# Tuning a minibinder against a glutaredoxin domain

A glutamate on a loop just beyond a short helix stands out in this binding site, a negative charge among several small alanines. The target is a glutaredoxin domain-containing protein, and its partner is a 70-residue minibinder. All structures and binding outcomes here are computed, not measured.

Target sequence: MKKLVKFEQPGCTPCAMVSNYLKEELNVPHESVDVTVHPEFAAHYELASVPTVLLLEVAKQEDVIGEELGRSIKFNPEELDELVEKLRS

Starting binder: MKKKYKVKKASKEKMLEVLRKLRQEIGPSNALLKLTVAVEKGKSPEEVEFDEEEEEEAEKVLEKFNKLLD

The binder's second helix lays Asn30, Leu33, Lys34, Val37, Glu40 and Lys41 against the site, with Lys41 meeting that glutamate, target Glu46. Each trial mutates the current lead, the best design so far.

## Trial 1: K41R

Is predicted binding to the target worse or better with K41R? Better. Binder Lys41 already rests against target Ala43 and Glu46 and forms a salt bridge with the latter. Arginine keeps these contacts and adds a hydrogen bond to the Ala43 backbone, while binder Lys43 gains its own salt bridge to Glu46. Arginine's broad guanidinium group probably helps by serving two partners at once. K41R is carried forward.

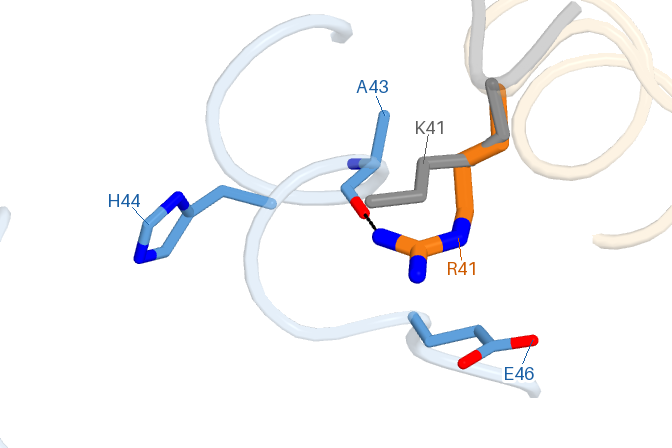
K41R beside target Ala43, His44 and Glu46, with the old side chain gray, the new one orange and target residues blue. The close-ups each come from a single predicted structure, whose polar contacts are dashed; the text follows the consensus of the predictions, so the two can differ.

## Trial 2: T36R and R41N

Are T36R and R41N together bad news for predicted binding? Yes, very bad news, and the lead stays. In the second helix, binder Thr36 only grazes target Pro39, whereas Arg41 engages target Ala43 and Glu46. The variant has no reliable modelled placement. Asparagine is short and cannot form a salt bridge, and arginine at 36 may crowd the interface, but the two effects cannot be separated.

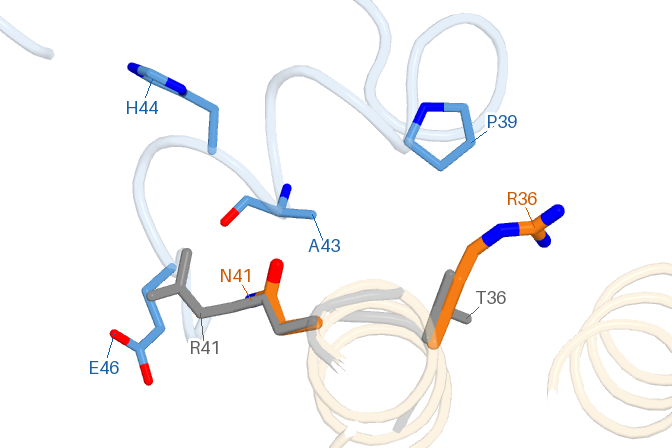
R41N and T36R with target Pro39, Ala43, His44 and Glu46.

## Trial 3: K34E and R41E

Is predicted binding increased, decreased or unchanged by K34E with R41E? Sharply decreased, so both are dropped. Binder Lys34 lies against target Ala48 in the lead, and Arg41 pairs with target Glu46. No dependable complex emerges once both charges are reversed. Repulsion between the new Glu41 and target Glu46 is a reasonable guess, although K34E may share the blame.

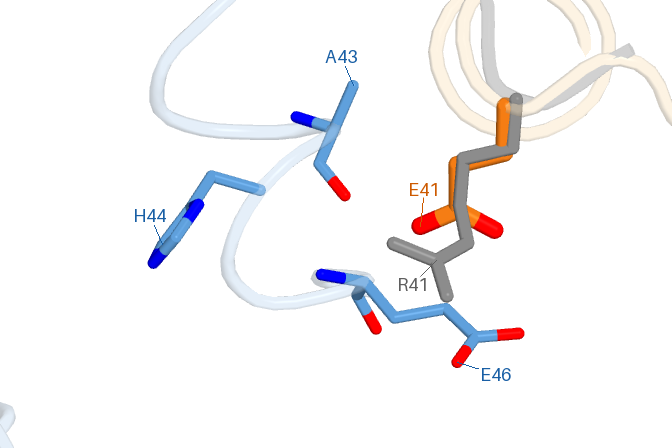
R41E with target Ala43, His44 and Glu46.

## Trial 4: L33Y

Is L33Y expected to render the binder less effective? Yes, far less effective. Binder Leu33 sits in the middle of the interface against target Val35 and Ser49, and the tyrosine variant cannot be placed with confidence. A large, rigid ring with a polar tip probably does not fit the space that leucine fills. Leucine stays.

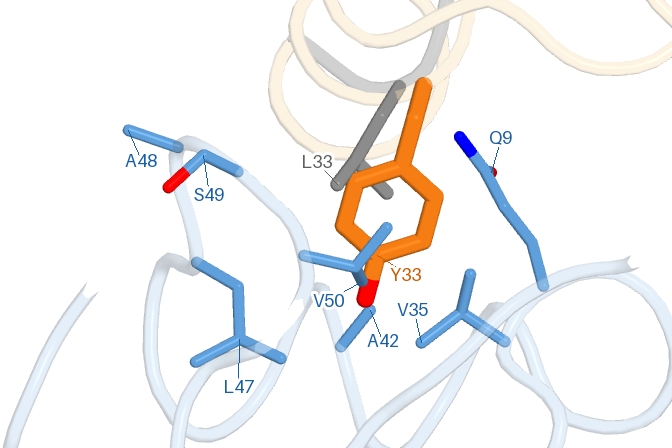
L33Y with target Gln9, Val35, Ala42, Leu47, Ala48, Ser49 and Val50.

## Trial 5: K43R

Where does the K43R variant land relative to the current lead? On par in predicted binding. Binder position 43, in the loop after the second helix, forms a salt bridge with target Glu46 as either lysine or arginine. Either positive group appears to serve, and arginine picks up no additional contact. The lead keeps lysine.

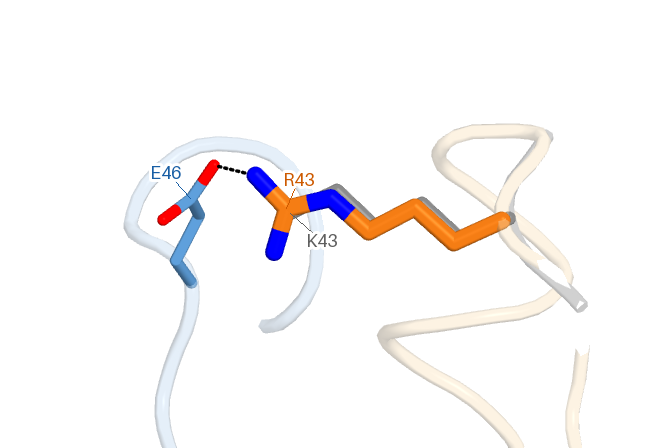
K43R with target Glu46.

## Trial 6: L33K

Is modelled binding worse or better with L33K? Much worse, and it is set aside. Leucine's packing against target Val35 and Ser49 gives way to an uncertain arrangement of the two proteins. Lysine is flexible, but tucking its charged end into the interface would mean shedding water, a cost these uncharged neighbors are unlikely to repay.

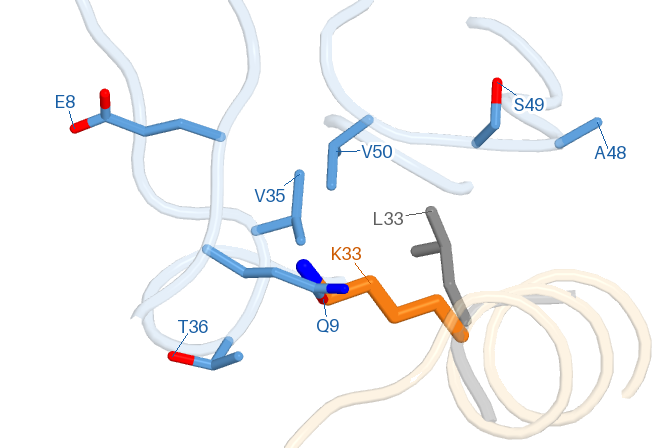
L33K with target Glu8, Gln9, Val35, Thr36, Ala48, Ser49 and Val50.

## Trial 7: R23W and E40M

Is the pairing of R23W and E40M bad news for predicted binding? No, neither good nor bad. In the binder's first helix, Trp23 leans on target Thr36 as arginine does. Binder Glu40 touches only target Ala43, while methionine also reaches target Pro39 and Glu40. The wider contact brings no net gain, so either both mutations matter little or their effects cancel. Neither is adopted from this trial.

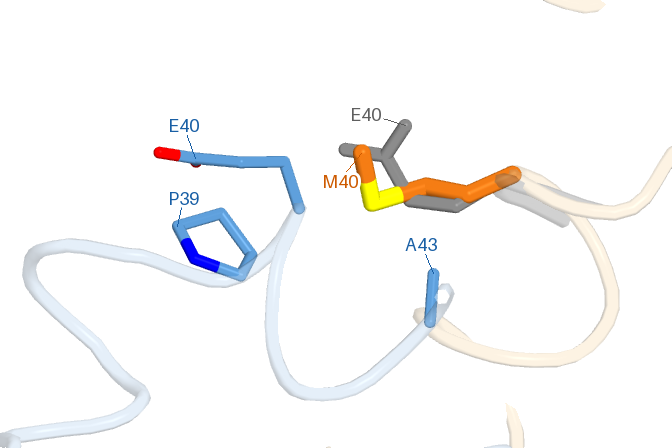
E40M with target Pro39, Glu40 and Ala43.

## Trial 8: T36I and R41K

Should predicted binding with T36I and R41K be classed as increased, decreased or unchanged? Greatly decreased, and the lead stands. The variant yields no trustworthy bound structure. Returning to lysine presumably forfeits the hydrogen bond to target Ala43, but the starting binder forms a modelled interface with that same lysine. Suspicion therefore falls on T36I. Threonine's faint contact with target Pro39 does not explain so large a loss, though room there may be limited.

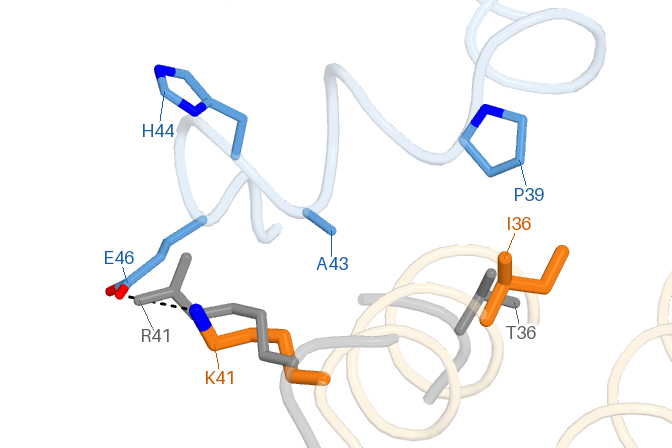
R41K and T36I with target Pro39, Ala43, His44 and Glu46.

## Trial 9: R23P and P28I

Do R23P and P28I render the binder less effective in the prediction? Yes, by a wide margin, and both are discarded. In the lead, binder Arg23 meets target Thr36, and Pro28, in the loop before the second helix, meets target Gln9 and Pro10. The variant's position is unresolved. Proline at 23 could disrupt the first helix, and removing proline at 28 could loosen the loop; either might suffice.

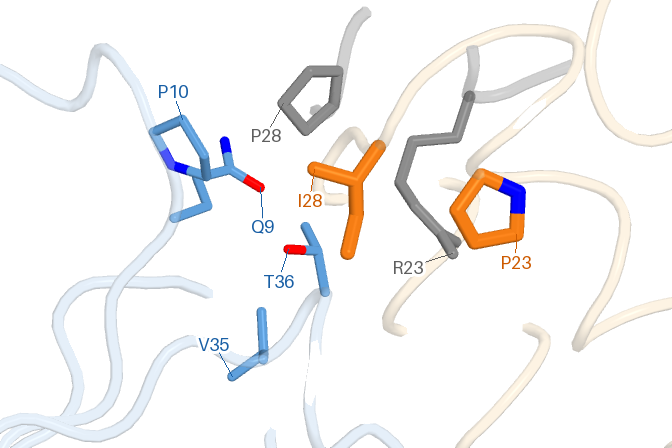
P28I and R23P with target Gln9, Pro10, Val35 and Thr36.

## Trial 10: P28V

Where does P28V alone land relative to the current lead? Far below it in predicted binding. Without the proline that rests on target Gln9 and Pro10, the binder finds no convincing fit. Valine is also nonpolar and similar in size, which suggests that proline's ring shape or its restraint on the backbone is what counts. Binder Pro28 is retained.

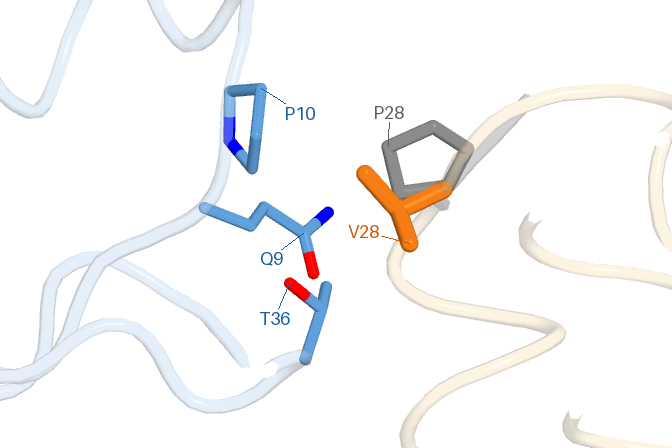
P28V with target Gln9, Pro10 and Thr36.

## Trial 11: E40M and S44D

Is computed binding worse or better with E40M and S44D? Far better, and both join the lead. Binder Met40 extends the contact from target Ala43 to target Pro39 and Glu40, and binder Ser29 gains a backbone hydrogen bond to target Gln9. Binder loop position 44 has no lasting contact with the target as serine or aspartate.

Methionine plausibly suits this patch by covering nonpolar atoms and removing a negative charge near target Glu40. Yet it makes the same contacts in trial 7 without a net benefit, and Asp44 could act indirectly through the binder's shape. The credit belongs to the pair.

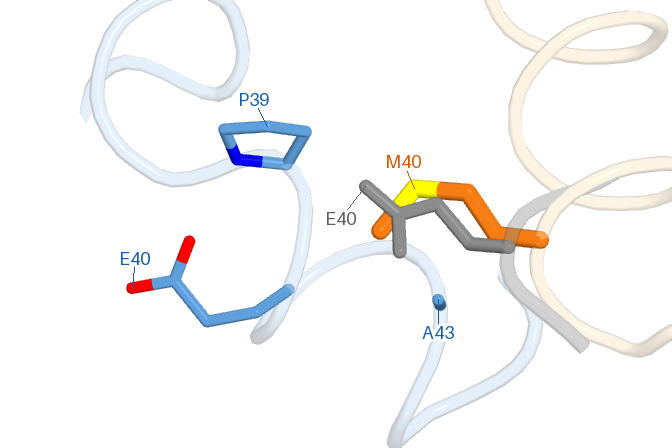
E40M with target Pro39, Glu40 and Ala43.

## Trial 12: L33T and K43T

Do L33T and K43T spell bad news for predicted binding? Yes, the loss is large, and neither is kept. The lead uses Leu33 against target Val35 and Ser49, and Lys43 against target Glu46; the variant's contacts cannot be assigned reliably. Threonine may be too short and polar at 33, and it lacks the charge for a salt bridge at 43. Either change, or both, could be responsible.

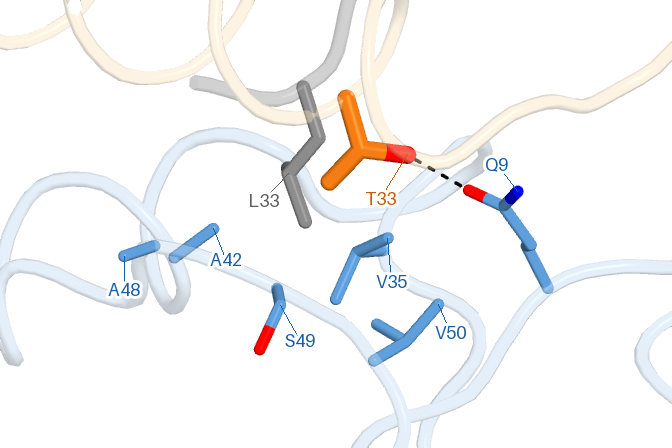
L33T with target Gln9, Val35, Ala42, Ala48, Ser49 and Val50.

## Trial 13: V37M

Does V37M leave predicted binding increased, decreased or unchanged? Strongly decreased, so valine remains. Binder Val37 nestles against target Ala42, Ala43 and Glu46, whereas methionine gives no well-defined complex. The small alanines probably let the second helix approach closely, and a longer side chain could hold it away.

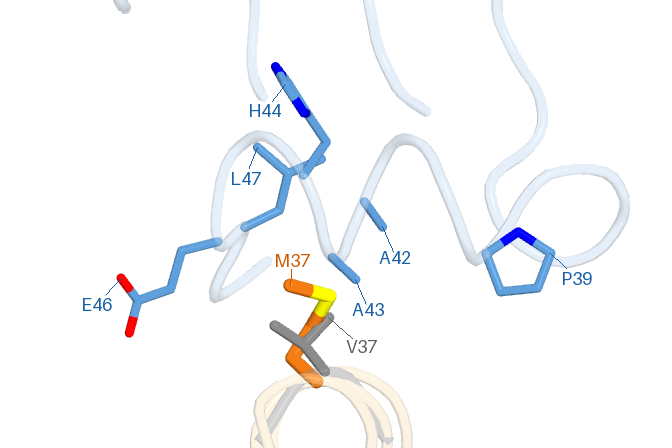
V37M with target Pro39, Ala42, Ala43, His44, Glu46 and Leu47.

## Trial 14: I26L

Is I26L predicted to make the binder less effective? No, about equally effective. Binder position 26, in the first helix, makes no persistent contact with the target as either residue. Exchanging nonpolar side chains of equal size apparently disturbs little here. The lead keeps isoleucine.

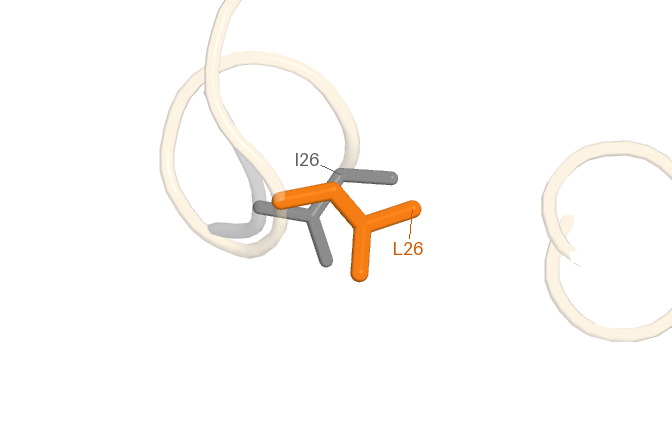
I26L on the binder, with no target residue near enough to be drawn.

## Trial 15: K34Q

Where does the K34Q variant fall relative to the current lead? Below it in expected binding, so lysine stays. Both residues lie against target Ala48 from the second helix, and the contacts do not explain the drop. A longer-range benefit from positive charge is possible and would also fit trial 3, where this lysine becomes glutamate.

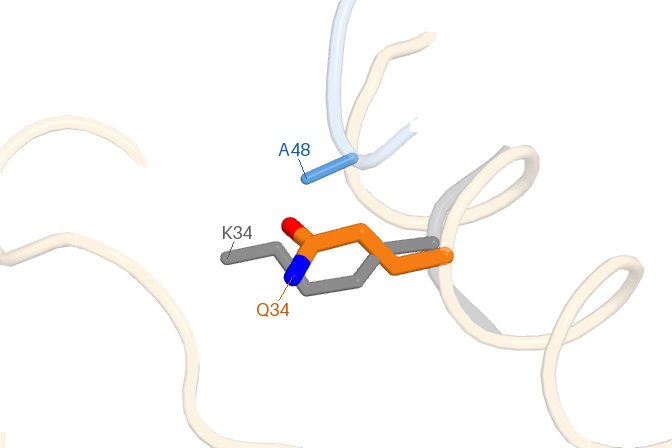
K34Q with target Ala48.

## Trial 16: R23Q and K43R

Is predicted binding worse or better with R23Q and K43R? Neither; it is essentially unchanged, and the lead is kept. Binder Gln23 still touches target Thr36, but Arg43 no longer holds target Glu46. Elsewhere, binder Asp51 gains a salt bridge to target Lys74, while binder Ser29 loses its hydrogen bond to target Gln9. These shifts may offset one another, or each may be minor.

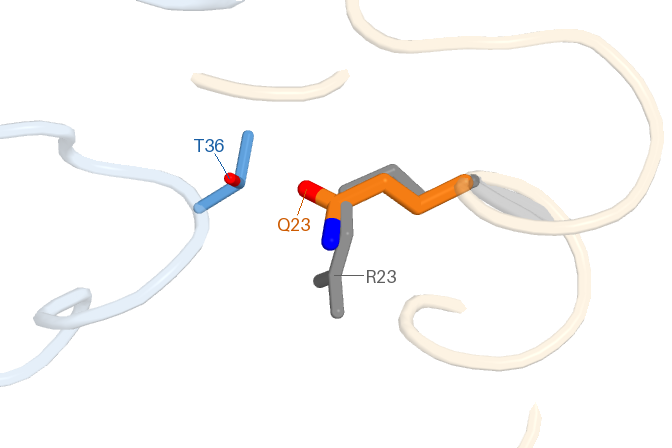
R23Q with target Thr36.

## What the predictions favor

The best design carries K41R, E40M and S44D. Its predicted binding is far better than that of the starting binder, and its interface is modelled with confidence.

Final binder: MKKKYKVKKASKEKMLEVLRKLRQEIGPSNALLKLTVAVMRGKDPEEVEFDEEEEEEAEKVLEKFNKLLD

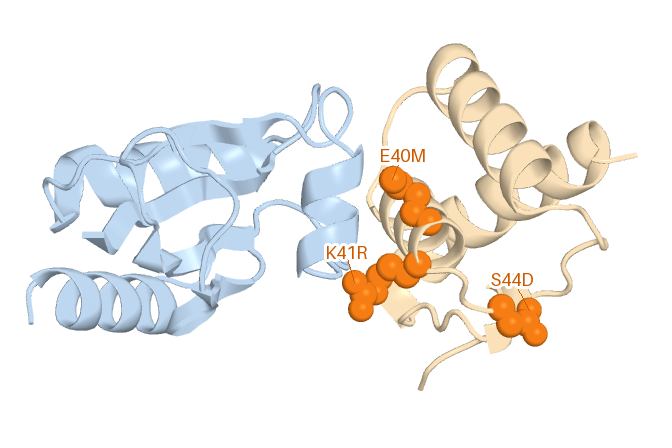
The whole final complex, with the target pale blue, the binder pale orange and side chains that differ from the start as orange spheres.

At the center, the predictions favor a closely fitted nonpolar face: binder Leu33 against target Val35 and Ser49, and compact Val37 against target Ala42 and Ala43. At one end, binder Pro28 rests on target Gln9, Pro10 and Thr36, accompanied by hydrogen bonds from binder Ser29 to target Gln9 and from binder Asn30 to the backbone of target Val50.

Around target Glu46, they favor positive charge, especially arginine at binder position 41, with lysine or arginine at 43. Lysine is also preferred at binder position 34, and binder Glu53 adds a salt bridge to target Lys74. Binder Met40 and Asp44 are favored as a pair, while positions 23 and 26 appear more forgiving.

The changes to avoid in the binder, on these predictions, are an aromatic or charged residue at 33, a longer side chain at 37 and replacement of Pro28. Extra bulk at 36, loss of positive charge at 41, threonine at 33 or 43 and proline at 23 also look risky, though each is tested only alongside another mutation.